The target was human Rho guanine nucleotide exchange factor 7, PH domain: DIKTLGNVTYMSQVLIQCAGSEEKNERYLLLFPNVLLMLSASPRMSGFIYQGKLPTTGMTITKLEDSENHRNAFEISGSMIERILVSCNNQQDLQEWVEHLQKQTK

The starting nanobody, numbered sequentially along the chain, was: EVQLVESGGGVVQPGGSLRLSCAASGFTLDGNMMYWYRQAAGIERELIASILNPGNIKYVDSVKGRFTISRDNSENTMYLQMNSLRAEDTGLYYCAKAELEMLPGLLLLWIPKYWGQGTLVTVSS

Modelled complex:
Amino acid sequence: DIKTLGNVTYMSQVLIQCAGSEEKNERYLLLFPNVLLMLSASPRMSGFIYQGKLPTTGMTITKLEDSENHRNAFEISGSMIERILVSCNNQQDLQEWVEHLQKQTK
Amino acid sequence: EVQLVESGGGVVQPGGSLRLSCAASGFTLDGNMMYWYRQAAGIERELIASILNPGNIKYVDSVKGRFTISRDNSENTMYLQMNSLRAEDTGLYYCAKAELEMLPGLLLLWIPKYWGQGTLVTVSS
């Protein structure tokens, strides 16, 4: 199952905030051609803890202006996805995420 | 078929430098987790460095600041630049291609599946 995902197209550590929650969680997002994996840290150098996945089909990616509540952020939404706020490490990381995700959602 | 071929090993004095190469065929380095391991006599192989992309590089503490992993996607070759070499760095150096596997407890690991034959590094005066 996991072996059918293809090659990783992008990965970085981000802060995730789900709709209706003020809580921000550190996650690693691991992007494959058709799915985005949400992972958290593992004490092992080569490992991660799986938290969930989102299909890239049907995602809408909205780049957000910086504000007091978030910086370097974009929002994921879709028919099967309540809005998720993703805060990236810097502007370059944000640009990479938006570019890769928008290419894969079309 | 996946193949990995290491080269660049040799004999060097303490404090010296070597650059190891790992030529890959049968897959592209871009998008694949790659490792360098080393093995001293009588000891199990030790993972020393990993690279998935330039923004996802890790090292074990014993080589941080001295070793640099990199890759050239156009030549499909991974490198390990080894500086300030010590006698403890002596060993057989392998590159490896990992595959992602899920284990019990929702643990995802990048497990080395394909290995090269190794290139020998000897640090002695």
């Amino acid at each position: 199952d996991i072996k059918t995902l293809g090659n990783v197209t992008y990965m970085s550590q981000v802060l995730i905030q789900c709709a209706g929650s003020e809580e921000k969680n550190e996650r690693y997002l691991l992007l494959f051609p058709n799915v985005l994996l949400m992972l958290s840290a593992s004490p092992r150098m080569s490992g991660f803890i799986y938290q969930g996945k989102l299909p890239t089909t049907g995602m809408t990616i909205t780049k957000l202006e910086d504000s007091e509540n978030h910086r370097n952020a974009f929002e994921i939404s879709g028919s099967m996805i309540e809005r998720i706020l993703v805060s990236c490490n810097n502007q370059q990381d944000l640009q990479e995420w938006v570019e890769h995700l928008q290419k894969q959602t079309k | 078929e996946v193949q990995l071929v290491e080269s660049g090993g040799g004999v060097v004095q303490p404090g010296g430098s070597l650059r190891l190469s790992c030529a890959a065929s049968g897959f592209t380095l871009d998008g694949n987790m790659m490792y360098w391991y080393r093995q001293a006599a009588g000891i199990e192989r030790e993972l020393i460095a990993s690279i998935l992309n330039p923004g996802n590089i890790k090292y074990v503490d014993s080589v941080k600041g001295r070793f640099t992993i990199s890759r050239d996607n156009s030549e499909n070759t991974m490198y390990l630049q080894m500086n300030s070499l010590r006698a403890e760095d002596t060993g057989l150096y392998y590159c490896a291609k990992a595959e992602l596997e899920m284990l019990p407890g929702l643990l995802l690991l990048w497990i080395p599946k394909y290995w090269g034959q190794g290139t020998l590094v000897t640090v002695s005066s």

Nothing was measured at the bench, so every structure and every effect on binding here is a model's prediction.

The first variant was L109->K in CDR3: predicted binding improved greatly over the starting design. The leucine had rested against target R44, whereas the lysine lay against target S46. Binder L107 picked up target G47 and binder L108 picked up target I2, although binder W110 lost its backbone hydrogen bond with target S46. No salt bridge appeared, so the benefit probably came from the loop settling differently, with a polar side chain suiting this polar edge of the site. This variant became the incumbent, the best design so far and the base for further mutations.

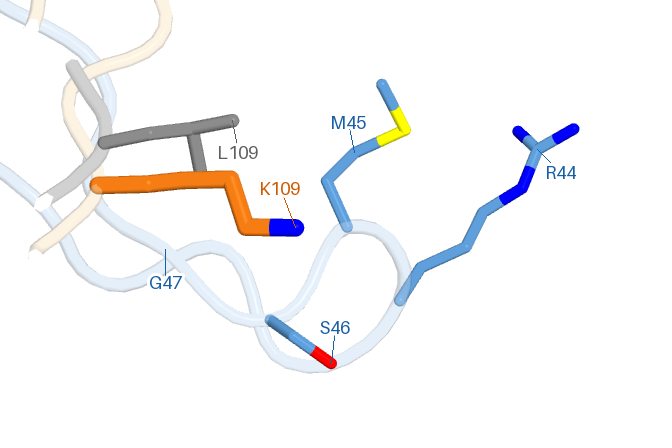
L109->K beside target R44, M45, S46 and G47, with the old side chain in gray, the new one in orange and target residues in blue. In every panel, a dashed line is a polar contact in that particular model; some don't hold up in repeat predictions, and the text doesn't count them.

After L100->T, also in CDR3, binding was predicted to be much weaker. The leucine had made a hydrophobic contact with target I2, and with threonine the nanobody could no longer be placed reliably on the target. That left no new contacts to inspect, but a short side chain bearing a hydroxyl is plausibly a poor partner for isoleucine. The incumbent kept L100.

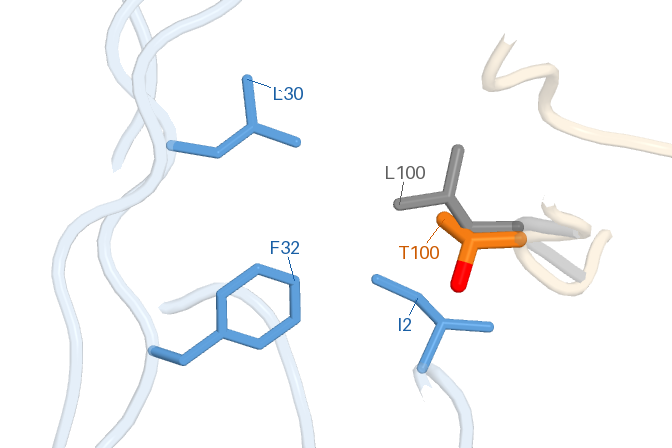
L100->T with target I2, L30 and F32.

Owing to L108->Y in CDR3, the modelled complex weakened. Like the leucine, the tyrosine touched target I2, L39 and Y50 and made a backbone hydrogen bond with target F48. The differences lay elsewhere: binder L107 gained target F48, but binder M102 lost target Y50 and binder G31 lost its backbone hydrogen bond with target V8. The larger ring may have fitted only by displacing other parts of the binder, and the mutation was dropped.

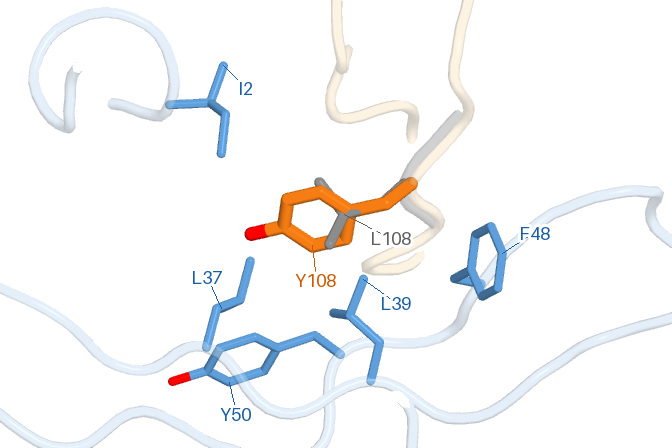
L108->Y among target I2, L37, L39, F48 and Y50.

L100->W made the nanobody bind far worse in the prediction. Where leucine had sat against target I2, tryptophan gave no trustworthy arrangement of the complex. Together with the threonine result, this suggested that the position needed a nonpolar side chain but had limited room for one. Leucine stayed.

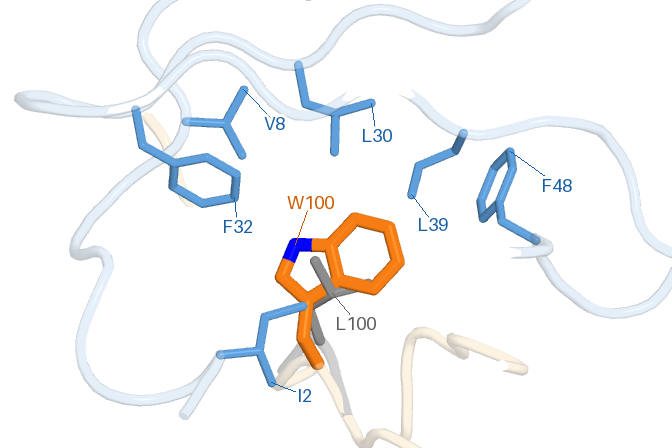
L100->W with target I2, V8, L30, F32, L39 and F48.

W110->F, when placed in the incumbent's CDR3, left predicted binding about where it was. The tryptophan had leaned on target V8, while the phenylalanine met target M11 and F48. Binder N53 gained contacts with target Y10 and M11, and binder E99 formed a salt bridge with target K3, but binder M102 came off target Y50. The new contacts brought no clear net benefit, so W110 was retained.

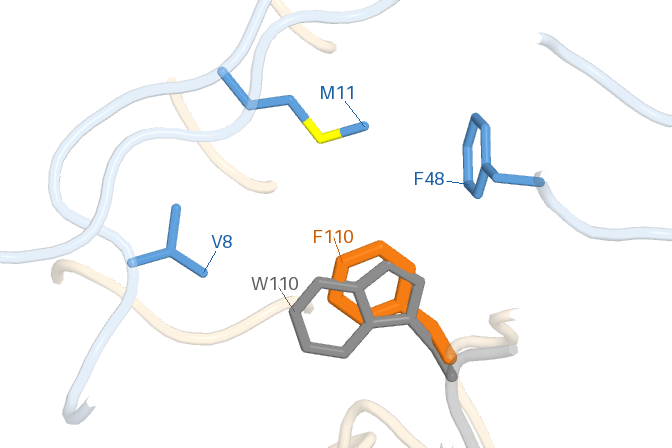
W110->F near target V8, M11 and F48.

Next came L107->Y in CDR3: predicted binding deteriorated relative to the incumbent. Leucine had covered M45 and G47 in a target loop, and tyrosine kept G47 but exchanged M45 for S42 of that loop. Trading a greasy methionine partner for a small polar serine could account for the loss. The mutation was not kept.

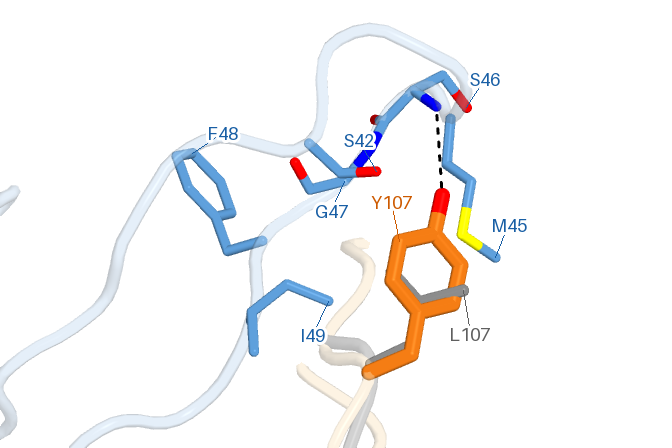
L107->Y alongside target S42, M45, G47 and their neighbours.

Computed binding after N56->M, in CDR2, was much stronger. The asparagine had only grazed target M11, whereas the methionine settled against M11, S12 and Y28 on the target's strands. Binder N53 also gained contact with target Y10 and a hydrogen bond to the backbone of target M11, while binder G31 lost its backbone bond with target V8. A longer, flexible, nonpolar side chain apparently covered a surface that asparagine had left unused. This variant became the incumbent, carrying K109 and M56.

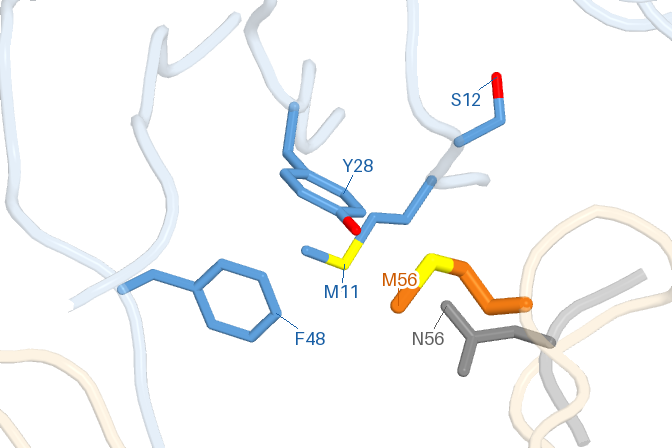
N56->M with target M11, S12, Y28 and F48.

With G55->A next door in CDR2, the modelled complex strengthened. Glycine had been at the limit of contact with target Y10, M11 and S12, and alanine made a definite contact with that serine. The added methyl group likely filled a small gap, and it may also have reduced the loop's flexibility. A55 joined the incumbent.

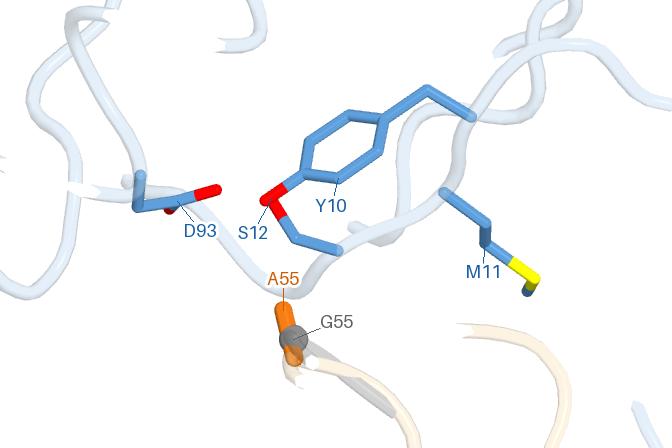
G55->A near target Y10, M11, S12 and D93.

M56->W made the nanobody a much poorer predicted binder. Tryptophan kept target M11 and Y28 and reached target F48, but gave up target S12. Binder A55 also shifted from target S12 to Y10, while binder G31 recovered its backbone bond with target V8. The rigid indole seems to have pushed CDR2 away from the serine, where methionine could bend to fit. M56 remained.

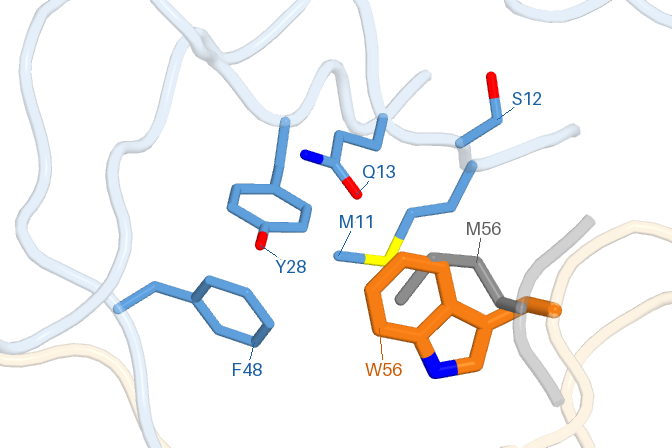
M56->W among target M11, S12, Q13, Y28 and F48.

L107->G, introduced into the incumbent, shifted predicted binding sharply for the worse. It removed the side chain that had lain over target M45 and G47, and no dependable binding geometry emerged. Lost nonpolar contact and a floppier CDR3 could both have contributed. Leucine, which had also outperformed tyrosine here, was kept.

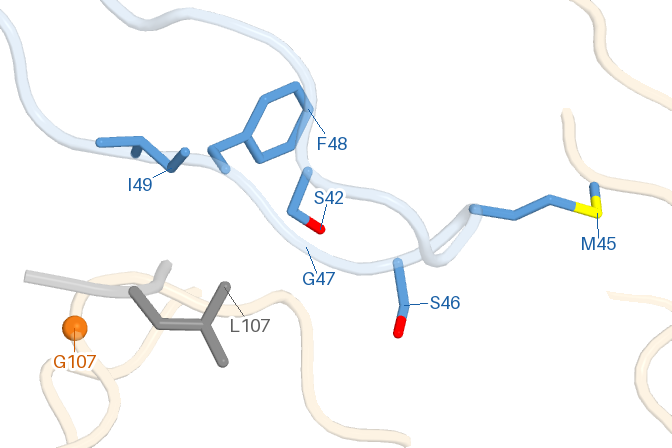
L107->G with target S42, M45, S46, G47, F48 and I49.

Then came L106->N in CDR3: predicted binding held roughly steady against the incumbent. Both residues touched target Y50 and made a backbone-to-backbone hydrogen bond with it. Such a bond does not require a particular side chain, which may explain why a polar replacement was tolerated. The incumbent was unchanged.

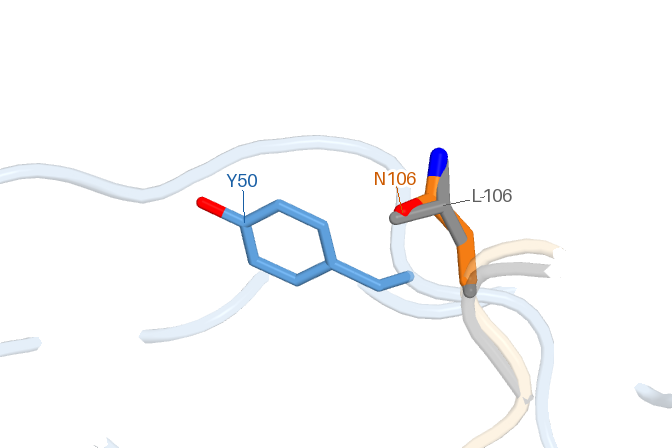
L106->N beside target Y50.

Expected binding after P54->S in CDR2 was about the same. Proline had made no consistent contact with the target, and serine merely brushed target Q92. The position appeared to contribute little directly, despite lying between residues that did touch the target. P54 stayed.

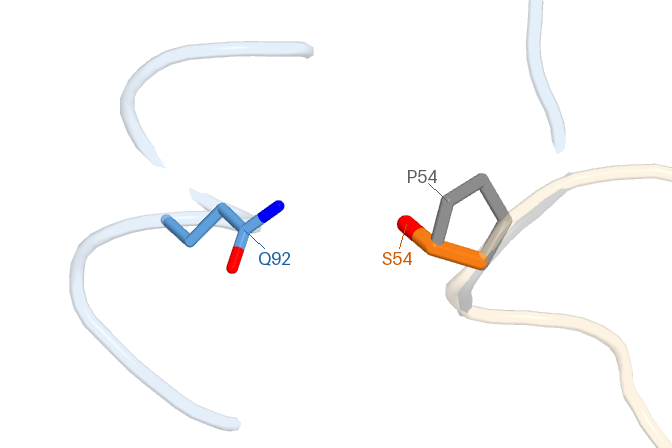
P54->S with target Q92.

With M102->F in CDR3, the modelled complex held together much as before. Phenylalanine took over methionine's contact with target Y50, while binder L108 gained that tyrosine and lost target I2. Either hydrophobic side chain seemed adequate, with no evident bonus for pairing aromatic rings. The mutation was not carried forward.

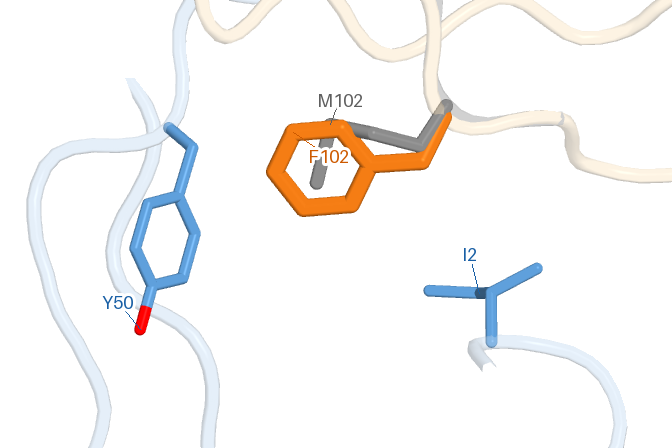
M102->F near target I2 and Y50.

W110->F, retried now that A55 and M56 were present, made no real difference to predicted binding. In this incumbent the tryptophan contacted target M11, L30 and F48. Phenylalanine kept target M11 and F48 but not L30, and binder L100 gained target F32. The smaller aromatic ring apparently served this hydrophobic patch about equally well, and W110 again stayed.

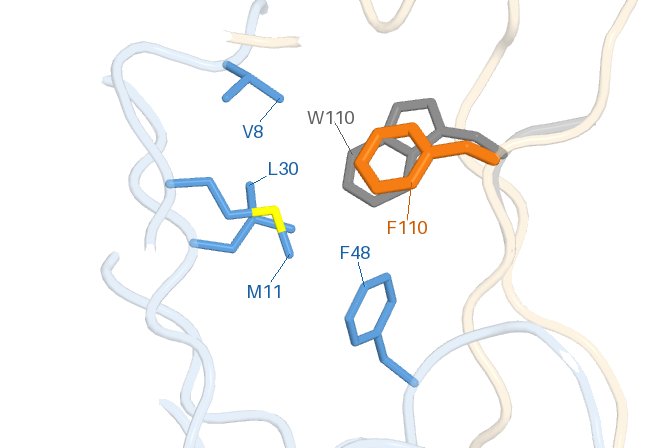
W110->F among target V8, M11, L30 and F48.

N53->Y, when placed in the incumbent's CDR2, shifted predicted binding unfavorably. Asparagine had touched target Y10 and hydrogen bonded to the backbone of target M11. Tyrosine spread over target T9, Y10 and M11 and bonded to the backbone of T9 and Y10 instead. Meanwhile binder L52 lost target V8 and binder A55 lost target S12, so the bulky ring may have made its contacts at its neighbours' expense. N53 was retained.

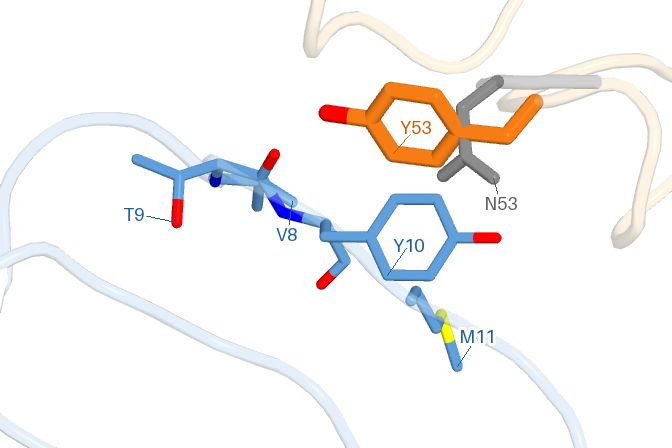
N53->Y alongside target V8, T9, Y10 and M11.

Another variant was L100->P: computed binding stayed about level with the incumbent. Proline sat against target I2 just as leucine had. This fitted the idea that a modestly sized nonpolar residue suits the spot, although threonine and tryptophan had been tried before the CDR2 mutations were added. With no clear gain, leucine remained.

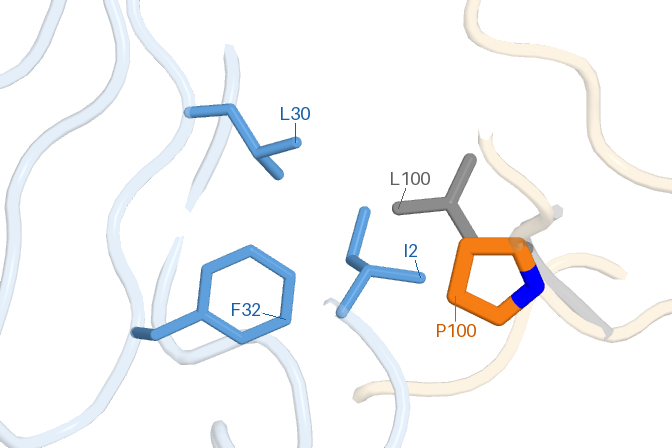
L100->P with target I2, L30 and F32.

Predicted binding after L106->K was essentially unchanged. Lysine preserved both leucine's contact with target Y50 and the backbone hydrogen bond to it. Nonpolar, polar and charged residues had now performed alike here, pointing to the main chain as the important part. The mutation was not adopted.

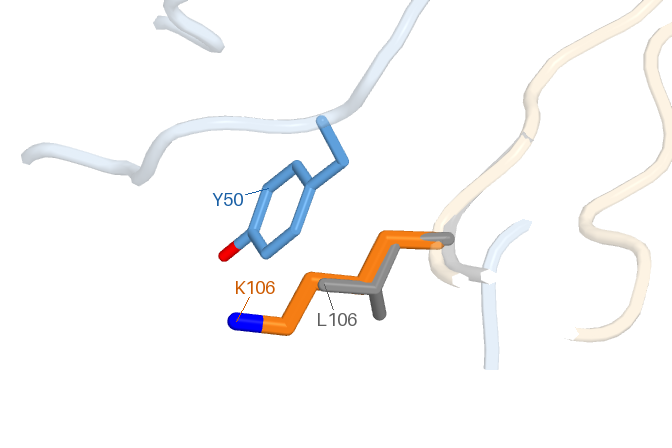
L106->K beside target Y50.

The best design overall was G55->A/N56->M/L109->K, which had a confidently modelled interface and was predicted to bind far better than the start: EVQLVESGGGVVQPGGSLRLSCAASGFTLDGNMMYWYRQAAGIERELIASILNPAMIKYVDSVKGRFTISRDNSENTMYLQMNSLRAEDTGLYYCAKAELEMLPGLLLKWIPKYWGQGTLVTVSS

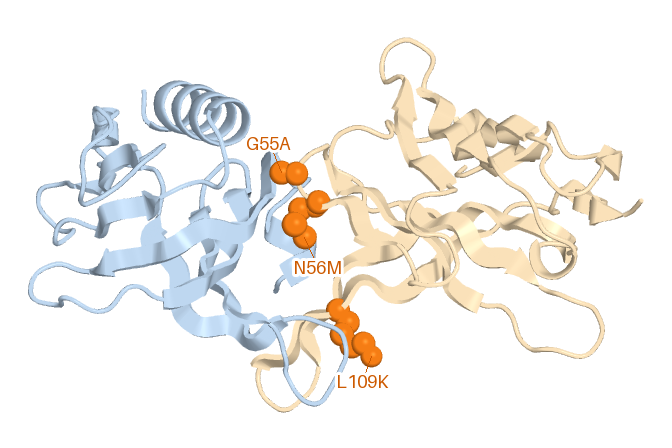
The whole final complex, with the target in pale blue, the binder in pale orange and the side chains that differ from the start as orange spheres.

Taken together, the predictions favored a binder that covered the target's hydrophobic strand surface with well-fitted side chains and paired its CDR3 backbone with target F48 and Y50, through binder positions 108 and 106. In CDR3 that meant leucine or proline at 100 against target I2, leucine at 107 over target M45 and G47, and leucine at 108 against target I2 and L39. Lysine was much preferred to leucine at binder 109, beside target S46, and either tryptophan or phenylalanine served at 110. In CDR2 the predictions favored flexible methionine at 56 across target M11, S12 and Y28, alanine at 55 against target S12, and asparagine at 53 bonded to the backbone of target M11.

Binder positions 54, 102 and 106 tolerated the replacements tried without any clear predicted gain. The changes to avoid, as modelled, were threonine at 100, glycine at 107, and large aromatics where a slimmer residue already fitted: tyrosine at 53, 107 or 108, and tryptophan at 56 or 100.